# Nanobody mutations against a DUF3343 domain-containing protein

The target is a DUF3343 domain-containing protein from the TACK group.

Target sequence: MERQQAVSVVKEIFECCRFIEGKNIKLMPPNADDVLSKGCQIHIDAKDDDILMDCLEKVAIGNELAMVKEGQLVILYKPLVKLG

Starting nanobody, numbered sequentially: QVQLVESGGGLVQAGGSLRLSCAASGSTYRIYSSGWYRQAPGKERELVAAITSDGITEYADSVKGRFTISRDNAKNTVYLQMNSLKPEDTAVYYCNFVFLVDGRRGPPLFQYWGKGTPVTVSS

A model of the two together, with the target as the first chain:
């Protein structure tokens, strides 16, 4: 995703998902070699917290972002392929 | 919340067979695709087999003719039948579910990974 959107989404998570701490969110810079997205990504340590997961899913839906969950790690990104 | 339950891994001799299972529960979203990836120590995770909601399958070249992916839609379960196993198939196998989530401009996809099930193929 574009950097401006990524910053906005991070702010939204802090405002709306009250169980999150700043050390648990990373704004990842663009990476041309990344398999999910070449733009910015947001990485969240969700710590198996179901309430936080529900909030992150809503944030992803509202911002039209894809989500990957692997263990405690959640990644929000804009997919390379939205093609039908 | 979505939960994935993997089973069927273990130790097997070369030439043997295993069947992996992965059941998804707790989702209210439609399944877009499901499948299996594997990761051997020191290697990147690679696709093994995938199946779409339409029944279209994809296989890694290294497993074609030996592995078969299938799905039971009533149980939200994906299976990997692994035949003629080789030591090179030794890896941790991860199931993967991709869900369609409601969106106005196209689907956000929510992707969930299993915890992984070790498969060891001995000579």
């Amino acid at each position: 995703m574009e950097r401006q959107q990524a910053v906005s989404v991070v702010k939204e998570i802090f405002e709306c998902c009250r169980f999150i701490e700043g050390k648990n969110i990373k704004l990842m810079p663009p990476n041309a070699d990344d398999v999910l997205s070449k733009g910015c990504q947001i990485h969240i340590d969700a710590k198996d917290d179901d309430i936080l997961m529900d909030c992150l899913e809503k944030v992803a839906i509202g911002n039209e972002l894809a989500m990957v969950k692997e263990g405690q790690l959640v990644i929000l990104y804009k997919p390379l392929v939205k093609l039908g | 919340q979505v939960q994935l339950v993997e089973s069927g891994g273990g130790l097997v001799q070369a030439g043997g067979s295993l069947r992996l299972s992965c059941a998804a529960s707790g989702s209210t979203y439609r399944i877009y695709s499901s499948g299996w990836y594997r990761q051997a120590p020191g290697k990147e995770r690679e696709l093994v087999a995938a199946i779409t909601s339409d029944g279209i399958t994809e296989y890694a070249d290294s497993v074609k003719g030996r592995f078969t992916i299938s799905r039971d839609n009533a149980k939200n379960t994906v299976y990997l039948q692994m035949n003629s196993l080789k030591p090179e198939d030794t890896a941790v196998y991860y199931c993967n579910f991709v869900f369609l989530v409601d969106g106005r401009r196209g689907p956000p996809l929510f992707q969930y990974w299993g915890k992984g099930t070790p498969v060891t193929v001995s000579s």

All structures and outcomes here are computed predictions, unverified by experiment.

1. F110K is flagged for lower predicted affinity than the baseline, the best design so far. The binder's Phe110, in CDR3, packs against target Glu57, Ala60, Ile61 and Met67. With lysine, the model cannot place the binder reliably. A flexible, charged side chain probably suits this largely nonpolar patch poorly.

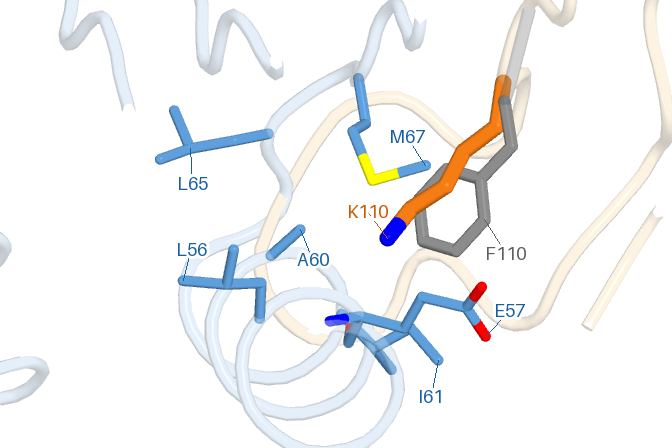
F110K overlaid on the baseline pose near target Ala60, Ile61 and Met67, with the old side chain gray, the new orange and target residues blue. Throughout, dashed lines are the polar contacts of just the one model drawn; the text follows the consensus of the predictions, so the two can differ.

2. F110L brings a possible affinity loss in the model. Leucine keeps the position hydrophobic, yet no dependable pose emerges. The patch may need the size and flat face of the phenylalanine ring.

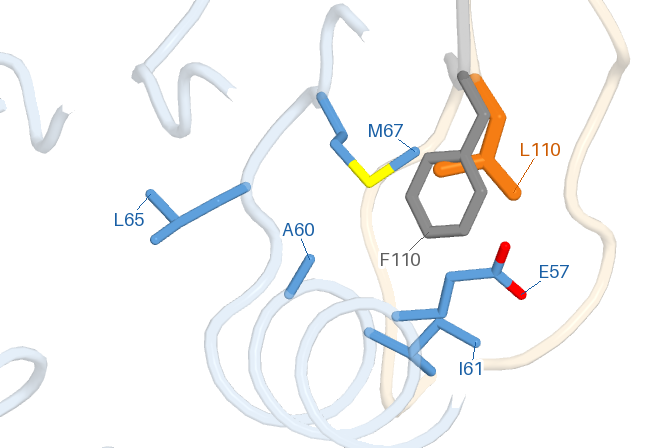
F110L overlaid on the baseline pose near target Ala60, Ile61 and Met67.

3. R104H+P108L+F110Y+Y112D likely disfavors complex formation. In the baseline, binder Arg104 and Pro108 only graze target Glu64 and Leu65, while binder Tyr112 hydrogen-bonds to target Glu57 and rests on Met67 and Lys69. Aspartate might repel Glu57, but the pose is uncertain and no mutation can be singled out.

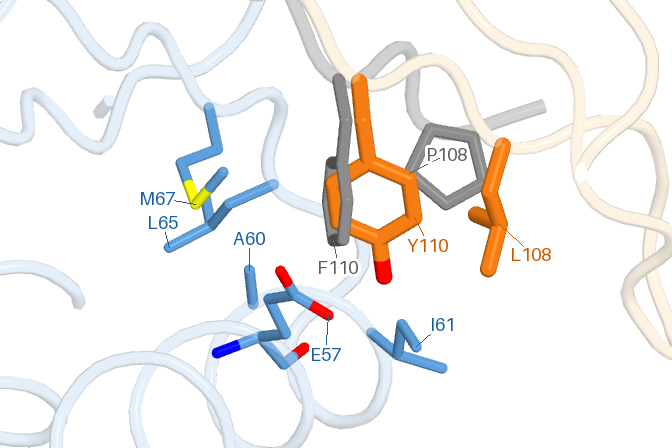
F110Y and P108L overlaid on the baseline pose near target Ile61, Leu65 and Met67.

4. With V101T+L109V+F110L+Y112H, predicted binding deteriorates. Binder Val101 ordinarily packs on target Ile61, and the binder's Leu109 backbone bonds to target Met67. The candidate has no settled placement. Since F110L loses alone, we learn little about its companions.

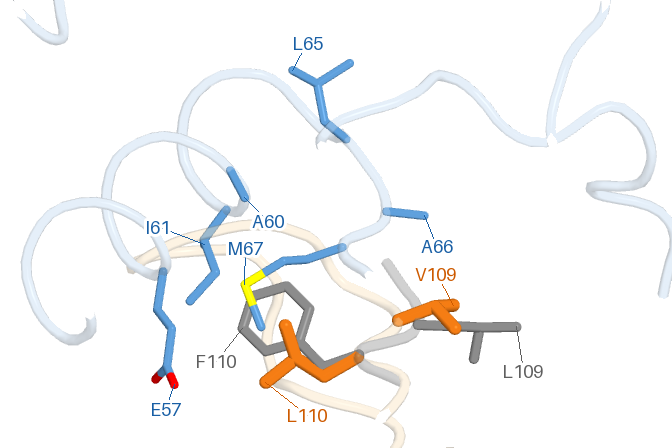
L109V and F110L overlaid on the baseline pose near target Ile61, Ala66 and Met67.

5. Y29V+R105Y+G106A+F110L decreases the binder's expected affinity. Binder Tyr29, in CDR1, and Gly106 touch the target only lightly, and Arg105 makes no lasting contact. The pose is again unreliable, which F110L alone could explain.

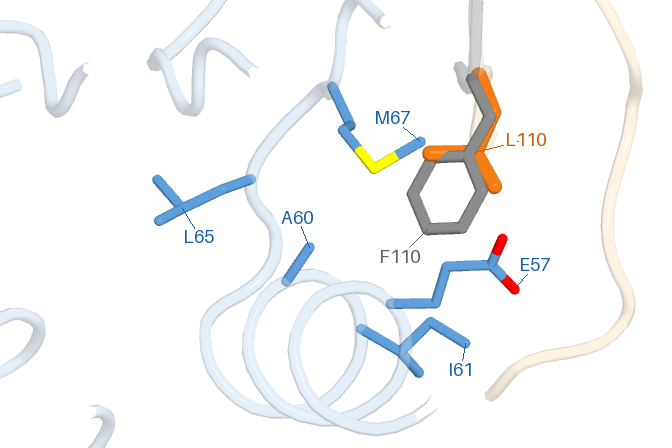
F110L overlaid on the baseline pose near target Glu57, Ile61 and Met67.

6. For Y112R, predicted affinity is down. Binder Tyr112 both bonds to target Glu57 and packs on Met67 and Lys69. Arginine could in principle pair with the glutamate, but gives no convincing pose. Tyrosine's combination of a rigid ring and a hydroxyl may be what matters.

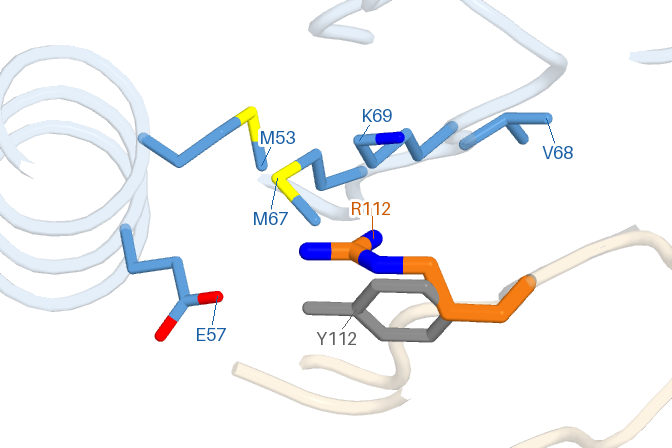
Y112R overlaid on the baseline pose near target Glu57, Met67 and Lys69.

7. F110R is flagged as a possible affinity loss. The binder's placement becomes uncertain, despite the opposite charge on target Glu57 nearby. As with lysine and leucine, the likely cost is the ring's packing against target Ala60, Ile61 and Met67.

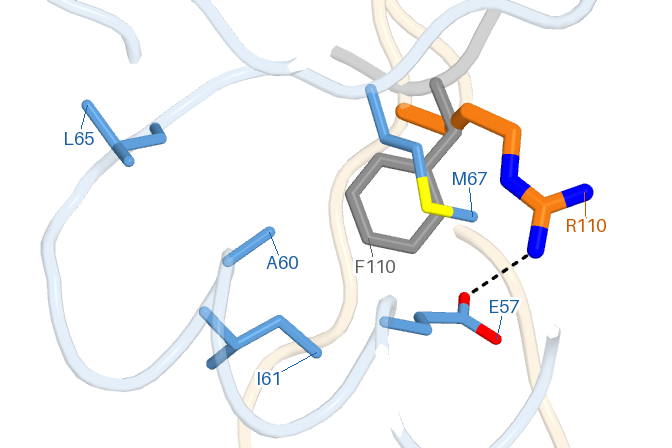
F110R beside target Glu57, Ala60, Ile61 and Met67.

8. L109T likely favors complex formation and joins the baseline. Binder Thr109 keeps the backbone hydrogen bond to target Met67 and adds packing on target Leu83, which also gains a backbone bond with binder Gly106. Threonine favors extended backbones, so it may suit pairing with this target strand.

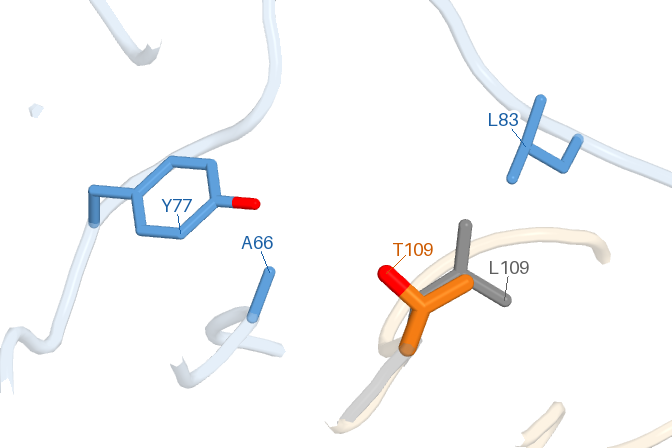
L109T beside target Ala66, Tyr77 and Leu83.

9. With P108I, predicted binding improves greatly, and the mutation is carried forward. Binder Pro108 merely brushes target Glu64, Leu65 and Ala66, whereas isoleucine packs on Ile61, Glu64 and Leu65. Its branched hydrocarbon plausibly fills space where the target helix gives way to a loop. Binder Gln1 and Tyr29 also gain hydrogen bonds to target Glu57, although binder Gly106 loses its bond to target Leu83.

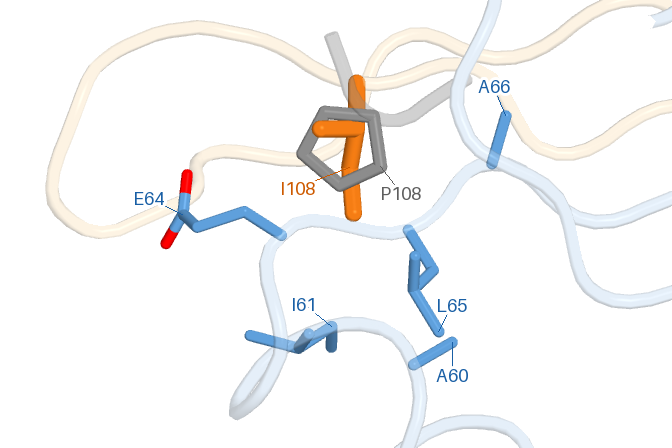
P108I beside target Ile61, Glu64 and Leu65.

10. Y29F+G103H+R105M+Y112S sharply decreases expected affinity. It removes the hydroxyl of binder Tyr29 and the ring of Tyr112, both residues that bond to target Glu57. It also replaces binder Gly103 and Arg105 beside target Glu64. No trustworthy pose remains, and the causes cannot be separated.

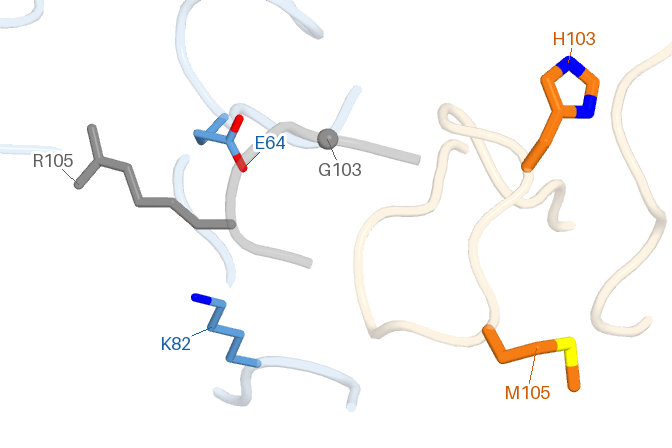
R105M and G103H overlaid on the baseline pose near target Glu64 and Lys82.

11. For R30S, predicted affinity is far down. Binder Arg30, in CDR1, has no persistent contact with the target, yet serine leaves the pose unresolved. The contacts do not explain this, though an effect on the binder's loop shape is conceivable.

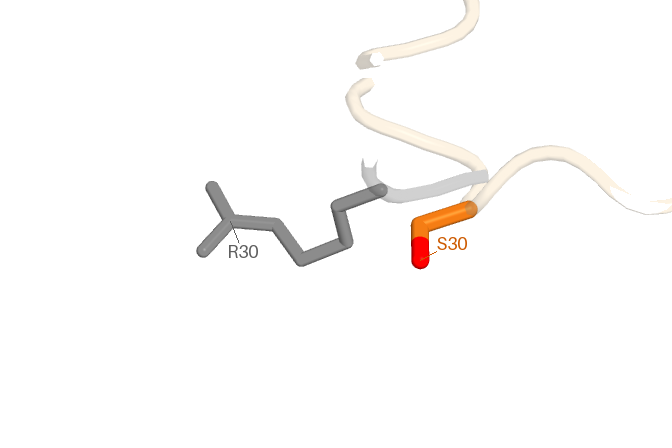
R30S, with no target residue close enough to draw.

12. Y32D+S34T+R105E+G106N is flagged for a predicted affinity gain and becomes the baseline. Binder Asn106 makes a backbone hydrogen bond to target Glu64, which glycine only grazed, and binder Arg104 now packs on target Gly62. Binder Glu105 retains its backbone bond to target Glu64 but brings a like charge close. In CDR1, Asp32 gives up tyrosine's packing on target Leu83, and position 34 still has no steady contact. The gain belongs to the set as a whole.

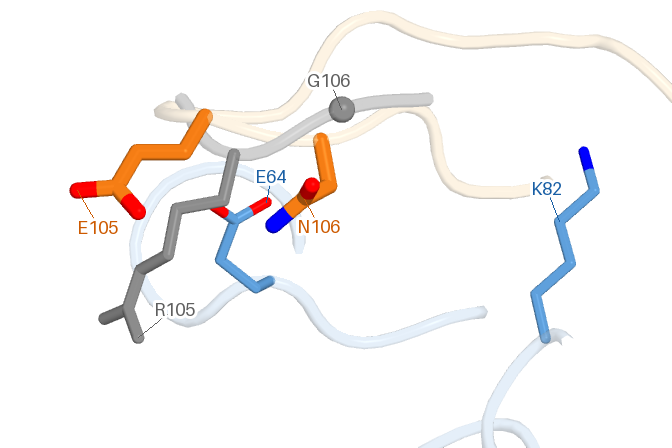
R105E and G106N beside target Glu64 and Lys82.

13. Y29Q+E105D+N106S+Y112E likely disfavors complex formation strongly. Both binder tyrosines that bond to target Glu57 are replaced, one by a potentially repulsive acid. Binder positions 105 and 106, which bond to target Glu64, change too. Without a reliable pose, the blame cannot be divided.

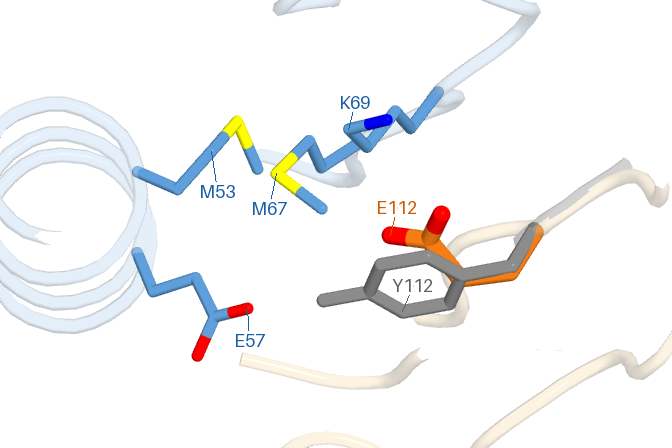
Y112E overlaid on the baseline pose near target Glu57, Met67 and Lys69.

14. With E105R+N106G+I108P+T109L, predicted binding deteriorates markedly. These mutations restore the starting CDR3. Binder positions 105 and 106 lose their bonds to target Glu64, Pro108 only skims target Leu65, and binder Arg104 stops packing on target Gly62. The binder's Leu109 backbone still bonds to target Met67. The retained CDR1 mutations evidently cannot compensate for this looser fit.

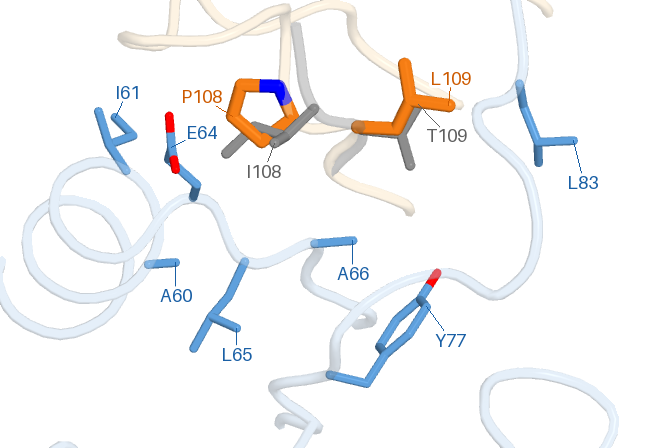
I108P and T109L beside target Ile61, Glu64, Leu65 and Leu83.

15. Y29I+V101D+I108F+F110N greatly decreases expected affinity. Binder Val101, Ile108 and Phe110 all pack on target Ile61, and here they become charged, bulkier and polar, respectively. Isoleucine at binder position 29 also cannot supply tyrosine's bond to target Glu57. The pose is indeterminate, and any of these changes could contribute.

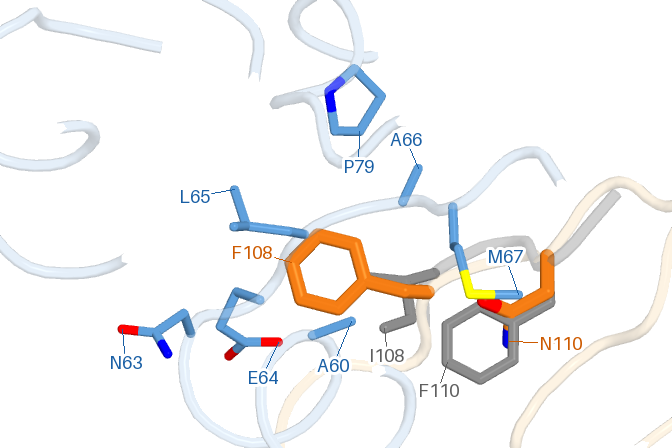
I108F and F110N overlaid on the baseline pose near target Ala60, Leu65 and Met67.

16. For N106G, predicted affinity is about flat, so the baseline keeps asparagine. Binder position 106 loses its backbone bond to target Glu64, and binder Arg104 its packing on target Gly62, while binder Glu105 gains packing on target Glu64. Asn106 therefore seems dispensable in this setting.

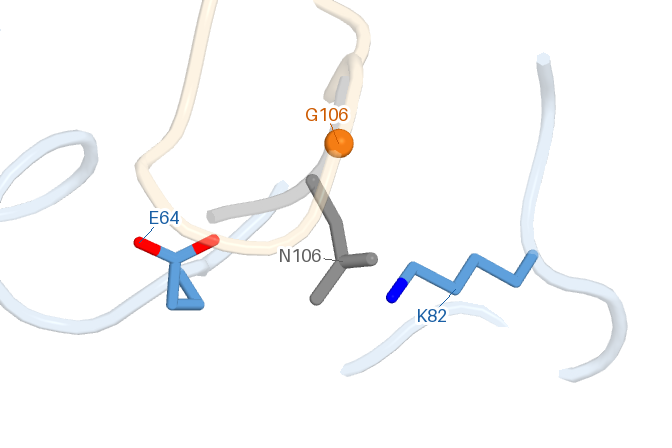
N106G beside target Glu64 and Lys82.

The best design overall is candidate 12, which carries Y32D+S34T+R105E+G106N+P108I+L109T. It is predicted to bind far better than the start, with a confidently modelled interface.

Final sequence: QVQLVESGGGLVQAGGSLRLSCAASGSTYRIDSTGWYRQAPGKERELVAAITSDGITEYADSVKGRFTISRDNAKNTVYLQMNSLKPEDTAVYYCNFVFLVDGRENPITFQYWGKGTPVTVSS

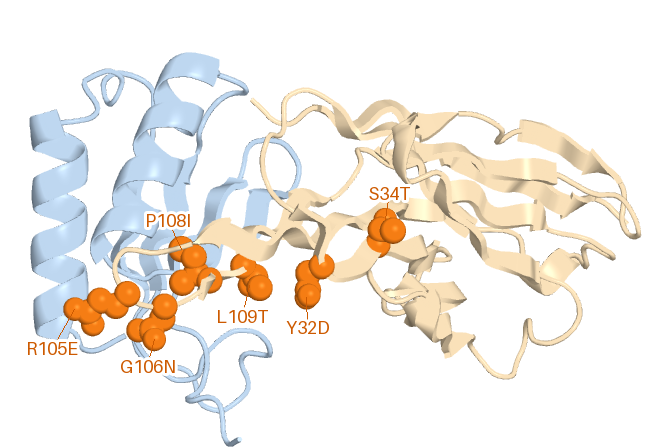
The final complex, with the target pale blue, the binder pale orange and side chains that differ from the start as orange spheres.

The predictions favor a binder that pairs its backbone with the target strand at Met67 and Lys69, through binder Thr109, Gln111 and Trp113. Threonine is preferred to leucine at 109. Beside the strand, they favor nonpolar packing around target Ile61 from binder Val101, Ile108 and Phe110, with isoleucine much preferred to proline at 108.

Around that core, the favored design offers hydrogen bonds to target Glu57 from binder Gln1, Tyr29 and Tyr112, and a salt bridge from binder Arg45 to target Glu70. Binder positions 105 and 106 meet target Glu64 through backbone bonds, and 106 accepts asparagine or glycine.

The predictions argue against lysine, arginine or leucine at binder position 110, arginine at 112, and serine at 30, even though Arg30 makes no steady contact. Every candidate replacing binder Tyr29 or Val101 also fares worse, but those mutations always come with others, so their own cost remains uncertain.